Mutating a minibinder against a Favolaschia claudopus bromodomain-containing protein

The target is a bromodomain-containing protein from Favolaschia claudopus, possibly a single domain of it.

Target sequence: MDMGQWLFCSATILKLKKQNFAYPFLRPVDYVMLCLPQYPSIVRNPMDLSTIERKLESSNPEHLDSNPDHPRYLNVDEYIADVRLMVNNCLLFNGPENPVSGMAKRLEEAFDEEIKNIPAPGEVWRWSNCCSGSCSLTL

Starting binder: RELAWREVAAEQGIPLDDDDLDVLRLLRDFLASKGSDGRVAILRYPRRVGGEVRNAYFVWRDGELRFITESEDAADAEAERLN

This is the structural model for those sequences.
């Protein structure tokens, strides 16, 4: 994941978090607090926006977390898969008629619209400088 | 600092929404990690304006947003002036 793609993916998550239909997905499902003891047996791979943000933070190309115990994204496809996992977990646990599943679908629709504009590597930003040995950069 | 960003944008007739501010915060934090060395950075940021995708060019130096434009040529000219 290059810097331009990382910035775009990170900004997309921040944009999603601001939507009024995002609030159920901001933090991991606390199934103990919510009295949902069946949740871990139904949703085997939980996912939420804060976990995606942490994985993106570990994926920053300027500060790559090389610790093998800290999950990170190798590419944009892994990031997209986590967003879809989050939505599908909600549909699986709550069923299609639950209002929270409607919110998950709205979140996925907003996400799909945003990722249509994912930049190609090196497209998004550059240094412009005239210092010795460097007059123009692409990131 | 965000007031200054909005003022820079207002002078160019390019209003910033909360999503644009998040991009600027991410860019600020990234550039701070590289240190201040007087280099000018240009970010081309495609954003949705009225159902249409338009490019905004953010021109940065020393952790400060110096200029915003929708014209790549204007962004390059301002970056050259700042260098």
């Amino acid at each position: 994941m290059d810097m331009g793609q990382w910035l775009f993916c990170s900004a997309t998550i921040l944009k999603l978090k601001k939507q009024n239909f995002a609030y159920p997905f901001l933090r991991p499902v606390d199934y103990v607090m919510l009295c949902l003891p069946q949740y871990p047996s139904i949703v085997r791979n939980p996912m939420d926006l804060s976990t995606i943000e942490r994985k993106l933070e570990s994926s920053n190309p300027e500060h790559l977390d090389s610790n093998p115990d800290h999950p990170r994204y190798l590419n944009v496809d892994e990031y997209i898969a986590d967003v879809r996992l989050m939505v599908n977990n909600c549909l699986l646990f709550n069923g299609p008629e639950n209002p929270v599943s409607g919110m998950a679908k709205r979140l996925e629709e907003a996400f799909d619209e945003e990722i249509k504009n994912i930049p190609a590597p090196g497209e998004v930003w550059r240094w412009s400088n005239c210092c010795s040995g460097s007059c123009s950069l692409t990131l | 600092r965000e007031l200054a960003w909005r003022e820079v944008a207002a002078e160019q007739g390019i209003p910033l929404d909360d999503d644009d501010l998040d991009v600027l915060r991410l860019l600020r934090d990234f550039l701070a990690s590289k240190g201040s060395d007087g280099r000018v950075a240009i970010l081309r940021y495609p954003r949705r304006v009225g159902g249409e995708v338009r490019n905004a060019y953010f021109v940065w130096r020393d952790g400060e947003l110096r200029f915003i434009t929708e014209s790549e040529d204007a962004a390059d000219a301002e970056a050259e002036r700042l260098n």

The 83-residue binder lays helix 2 against the target's M3, S10, A11, L14 and W125, with salt bridges to target K18 and E62. Its strand 1 pairs with the backbone of target V124 and R126, and helix 3 offers acidic side chains to R126. All structures and effects here are computed, and none is confirmed by experiment.

Each mutant is built on and compared with the reference, the best binder so far.

1. Problem: L26, in helix 2, packs against target S10, A11 and L14. What does L26→K do? Solution: The calculation disfavors it and finds no reliable binding mode. Burying a charge on this largely nonpolar patch is probably costly.

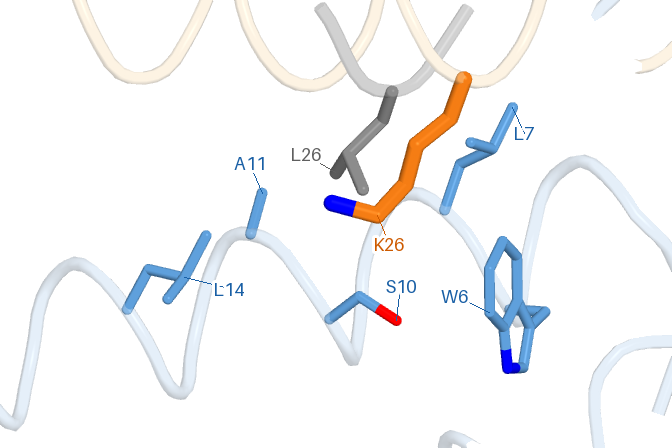
L26→K near target L7, S10, A11 and L14, with the old side chain gray, the new one orange and target residues blue. Each close-up shows one of several predicted models, with close polar atoms joined by dashes; the text follows the consensus of the predictions, so the two can differ.

2. Problem: I42, in strand 1, touches target R126 and S128, and D76, in helix 3, forms a salt bridge with R126. How does I42→T + D76→S fare? Solution: Predicted affinity is essentially unchanged, so the reference stays. T42 loses the packing but keeps the backbone hydrogen bond to R126, which S76 also hydrogen-bonds. New contacts with target N117 may compensate.

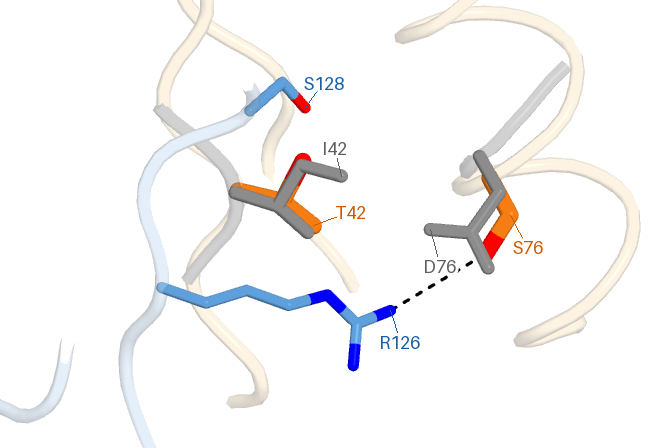
I42→T + D76→S beside target R126 and S128.

3. Problem: With L26 on the target helix and D76 paired with target R126, what follows from L26→M + D76→H? Solution: The modelled interface deteriorates, leaving the binder's placement uncertain. Either a more flexible residue 26 or the lost negative charge could be responsible.

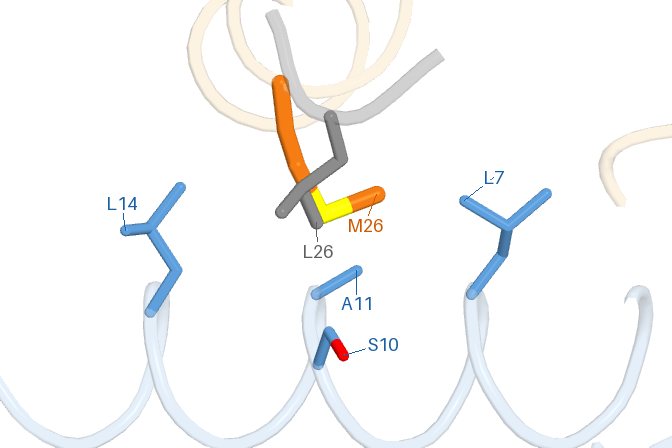
L26→M beside target L7, S10, A11 and L14.

4. Problem: F30, in helix 2, rests on target M3, E62 and W125. What is the effect of F30→I? Solution: Predicted affinity increases, making this the reference. I30 packs against target M3 and W6, while binder V53 reaches target N117 and L26 leaves target L14. An aliphatic side chain may fit here more easily than a ring.

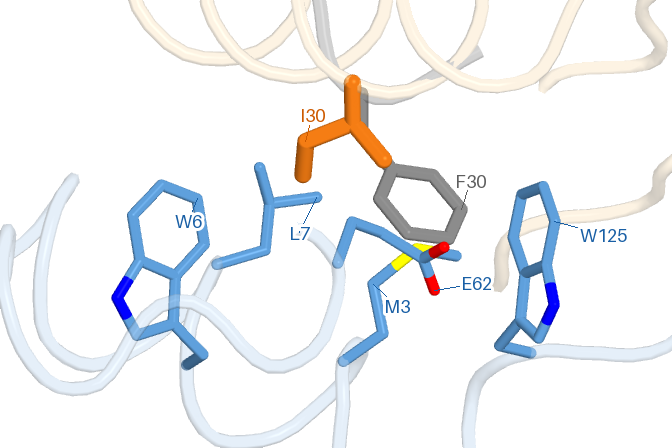
F30→I among target M3, W6, L7, E62 and W125.

5. Problem: I30 touches target M3 and W6, and loop residue V40 packs and hydrogen-bonds with target S128. What about I30→M + V40→I? Solution: The calculation has no real preference, and the reference stands. M30 also reaches target L7 and E62, while I40 keeps only a backbone pairing with S128. Gains and losses may cancel.

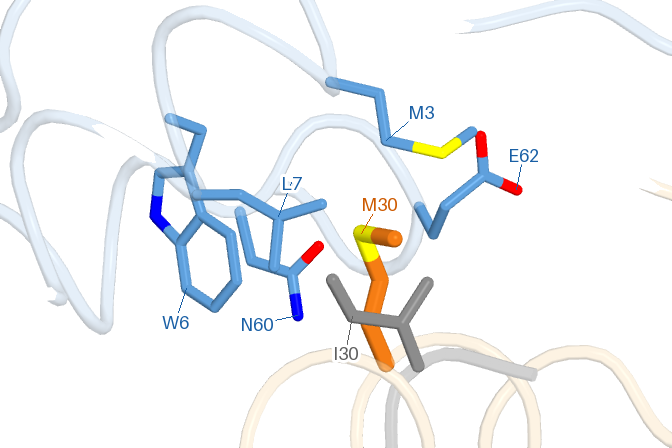
I30→M near target M3, W6, L7 and E62.

6. Problem: L27, in helix 2, lies against target W125, whereas loop residue S36 has no lasting target contact. How does L27→I + S36→T compare? Solution: The modelled interface improves greatly, and both mutations are kept. I27 touches target L7 as well as W125, and binder Y45 gains target F8. T36 remains uninvolved, so better nonpolar packing is a plausible cause, though neither mutation is tested alone.

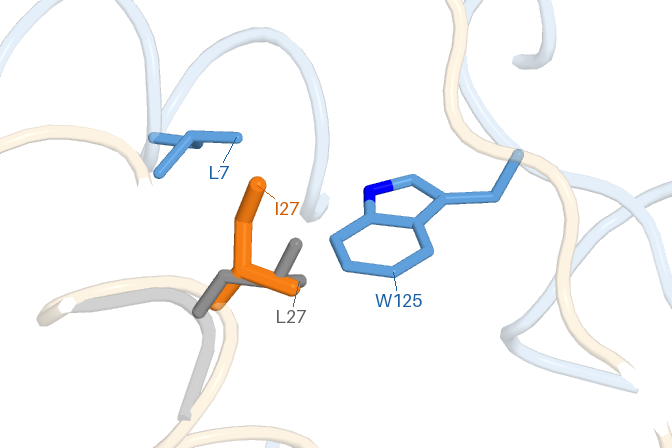
L27→I with target L7 and W125.

7. Problem: L43, in strand 1, contacts target L7, V124 and W125, and V53, in strand 2, contacts target N117. What does L43→V + V53→T bring? Solution: The calculation favors this mutant, which becomes the reference. V43 keeps only W125, which binder I30 now touches too, and T53 adds a hydrogen bond to N117. That bond or valine's preference for strands could explain the gain.

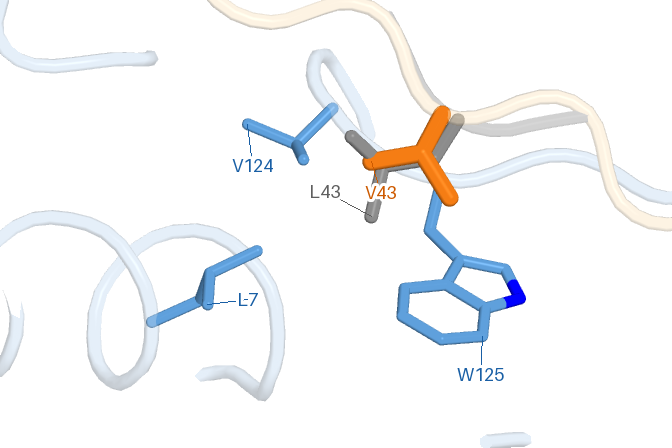
L43→V near target L7, V124 and W125.

8. Problem: V8 and E11, in helix 1, and F58, in strand 2, make no persistent target contact. What happens with V8→I + E11→R + F58→Y? Solution: Predicted affinity increases, and all three are carried forward. The new residues also stay off the target, but binder R48 gains a salt bridge to target E114 while approaching the like-charged K15. Any effect seems indirect, and the contacts do not settle its cause.

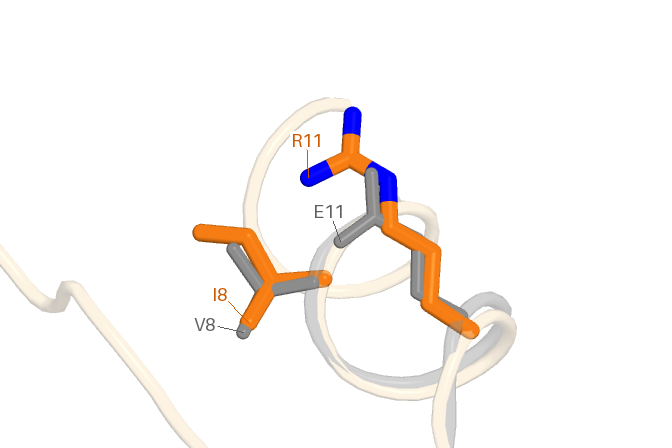
V8→I + E11→R, with no target residue near enough to draw.

9. Problem: L26 now touches target L7, S10 and A11, I30 touches target M3, W6 and W125, and I42 touches target R126. How does L26→Y + I30→V + I42→S perform? Solution: The modelled interface deteriorates sharply. Y26 trades A11 for W6 and L14, V30 loses W6, and S42 retains only its backbone bond. A bulky ring and thinner packing nearby may share the blame.

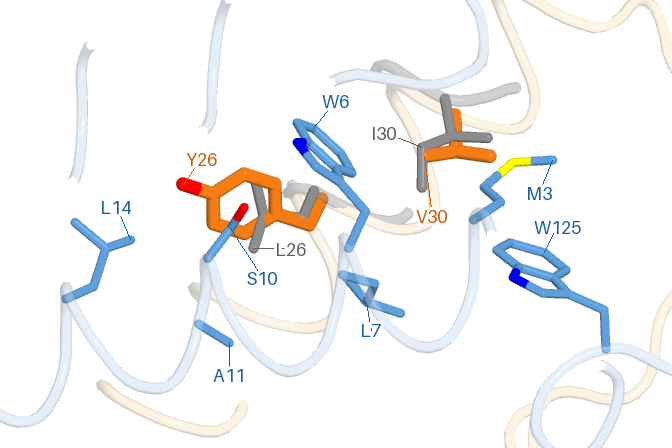
L26→Y + I30→V by target M3, W6, L7, S10, A11, L14 and W125.

10. Problem: L31, in helix 2, packs on target W125, and the terminal N83 hydrogen-bonds to target S128 and N129. What results from L31→F + N83→Q? Solution: Predicted affinity hardly moves, and neither mutation is kept. F31 adds target W127, and Q83 preserves the hydrogen bonds. Both positions appear to accept a larger residue of similar character.

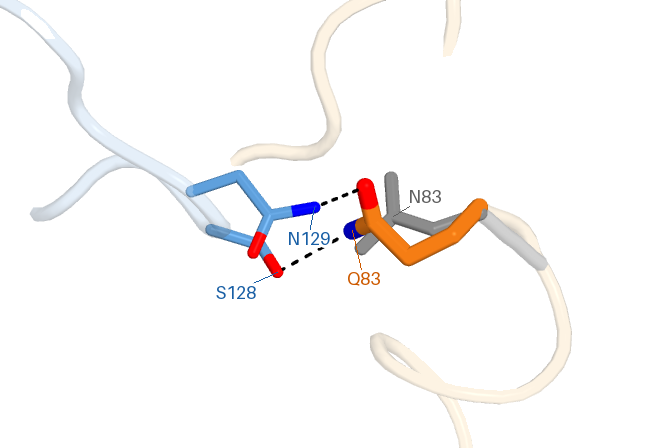
N83→Q beside target S128 and N129.

11. Problem: In helix 2, D18 makes a backbone hydrogen bond to target K18, while D22 forms a salt bridge with that lysine and touches target L14. What does D18→Q + D22→Y do? Solution: It is strongly disfavored by the calculation. Q18 only grazes K18, and Y22 covers target S10, A11 and L14, while binder L26 loses S10 and A11. The ring probably displaces L26, besides costing the salt bridge.

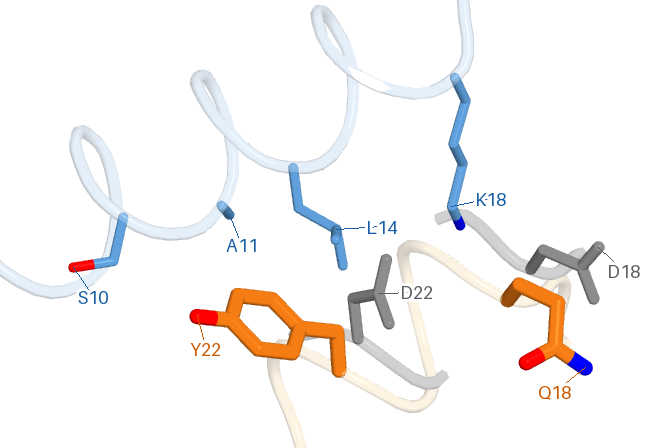
D18→Q + D22→Y near target S10, A11, L14 and K18.

12. Problem: I27 contacts target L7 and W125, loop residue R39 lies on target W127, and T53 hydrogen-bonds to target N117. What comes of I27→L + R39→A + T53→Y? Solution: Predicted affinity decreases. L27 and A39 keep the same partners, but Y53 hydrogen-bonds to target E114 instead, and binder R48 loses its salt bridge to target E113. Disturbing this polar cluster may contribute.

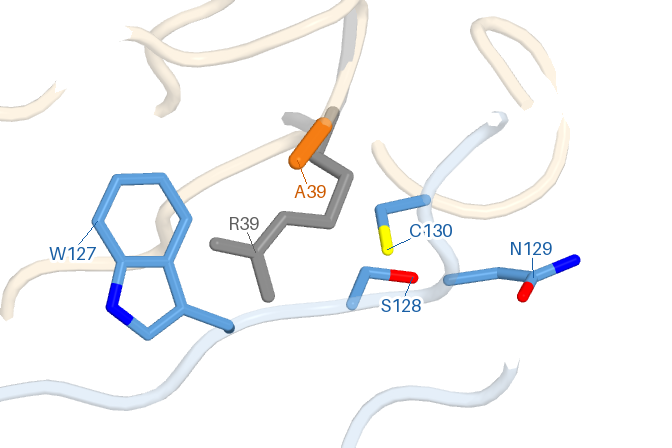
R39→A near target W127, S128 and N129.

13. Problem: Y45, in strand 1, packs against target L7 and F8. What is the effect of Y45→R? Solution: Predicted affinity decreases steeply. R45 finds no stable partner, and binder P46 loses F8 too. This lone mutation suggests that the ring anchors the strand on a hydrophobic patch ill suited to a charge.

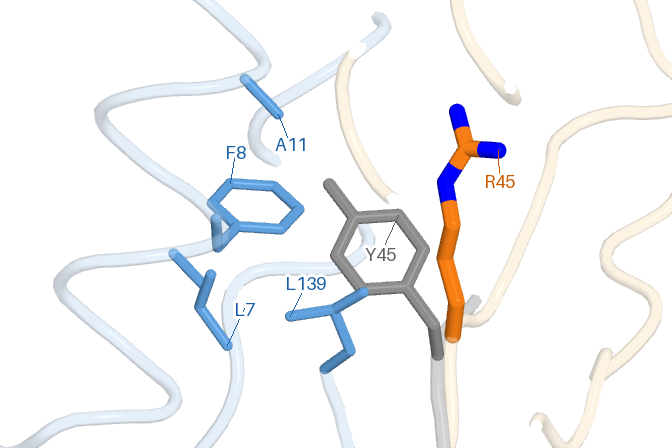
Y45→R near target L7, F8 and A11.

14. Problem: L26 sits on target L7, S10 and A11, and V43 on target W125. How does L26→A + V43→P fare? Solution: The calculation heavily disfavors it. A26 scarcely reaches L7, while P43 still touches W125. Alanine likely leaves a gap, and proline, lacking a backbone NH, may strain the strand.

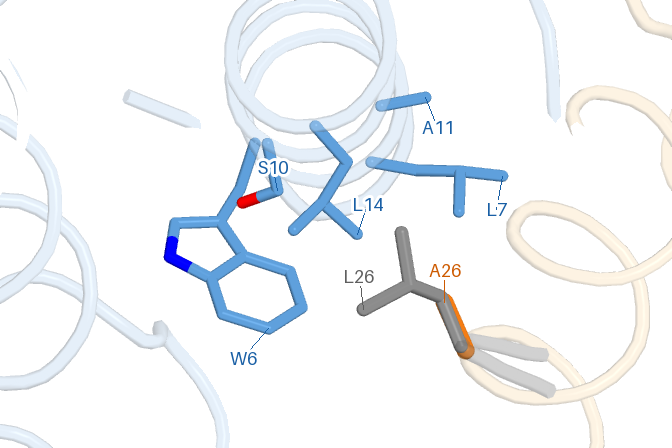
L26→A opposite target L7, S10 and A11.

15. Problem: R48, in strand 1, forms salt bridges with target E113 and E114, close to target K15. What about R48→K? Solution: The modelled interface is about as good, so R48 stays. K48 keeps E113 but leaves both E114 and K15, perhaps shedding attraction and repulsion together.

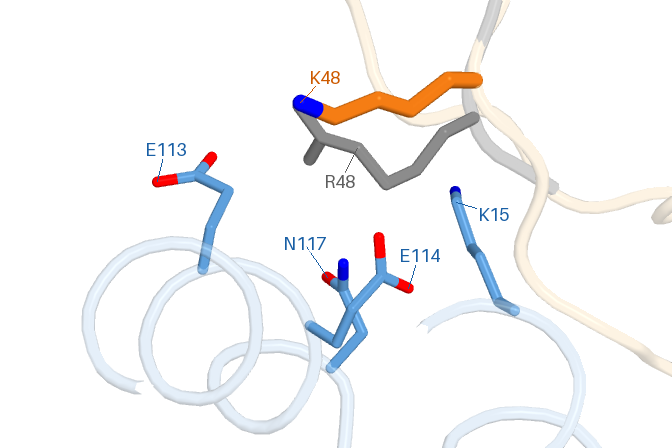
R48→K near target K15, E113 and E114.

16. Problem: K34, in helix 2, forms a salt bridge with target E62 and packs on target W127. What does K34→Q do? Solution: Predicted affinity holds level, and the reference is retained. Q34 loses W127 but hydrogen-bonds to E62, so a neutral polar partner seems sufficient.

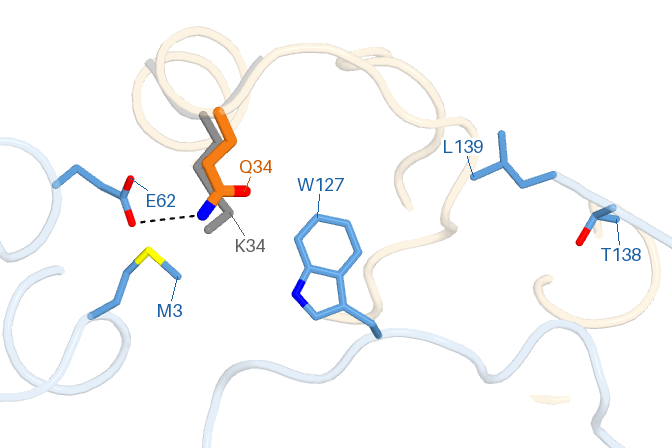
K34→Q near target E62 and W127.

17. Problem: K34 pairs with target E62, I42 packs on target R126, and R44, in strand 1, forms a salt bridge with target E123. How does K34→D + I42→R + R44→L compare? Solution: The modelled interface deteriorates. D34 and R42 face like charges at E62 and R126, and L44 cannot bridge to E123. The strand's backbone bonds survive, pointing to charge mismatch as the likely cause.

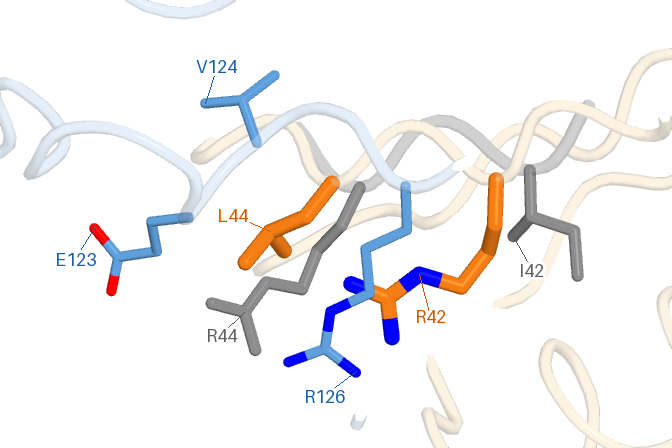
I42→R + R44→L beside target E123, V124 and R126.

The best design is mutant 8, which the calculation strongly favors over the start. It carries V8→I + E11→R + L27→I + F30→I + S36→T + L43→V + V53→T + F58→Y.

Final binder: RELAWREIAARQGIPLDDDDLDVLRLIRDILASKGTDGRVAIVRYPRRVGGETRNAYYVWRDGELRFITESEDAADAEAERLN

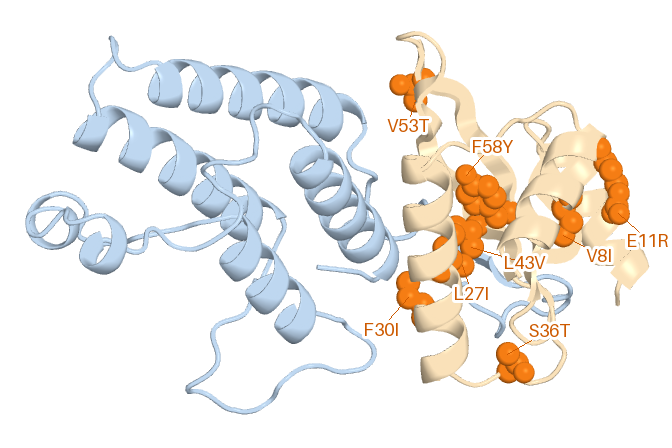
The final complex, with the target pale blue, the binder pale orange and side chains that differ from the start as orange spheres.

The predictions favor a binder that covers target M3, W6, L7, F8 and W125 with closely fitting hydrophobic side chains. That means leucine at 26, aliphatic residues such as isoleucine at 27 and 30, valine at 43 and the tyrosine ring at 45. Single mutations support positions 26, 30 and 45, while the evidence elsewhere comes mostly from combinations. Binder residues 40, 42 and 44 hold the backbone pairing with target S128, R126 and V124.

Around this core, the favored designs offer acidic residues at 19 and 22 to target K18, R44 to target E123, and a small hydrogen-bonding residue at 53 to target N117. Arginine or lysine serves at 48, and lysine or glutamine at 34. The predictions argue against a positive charge at 26 or 45 and, less directly, against resizing residue 26, a ring at 22, proline at 43, and like charges facing target E62 or R126.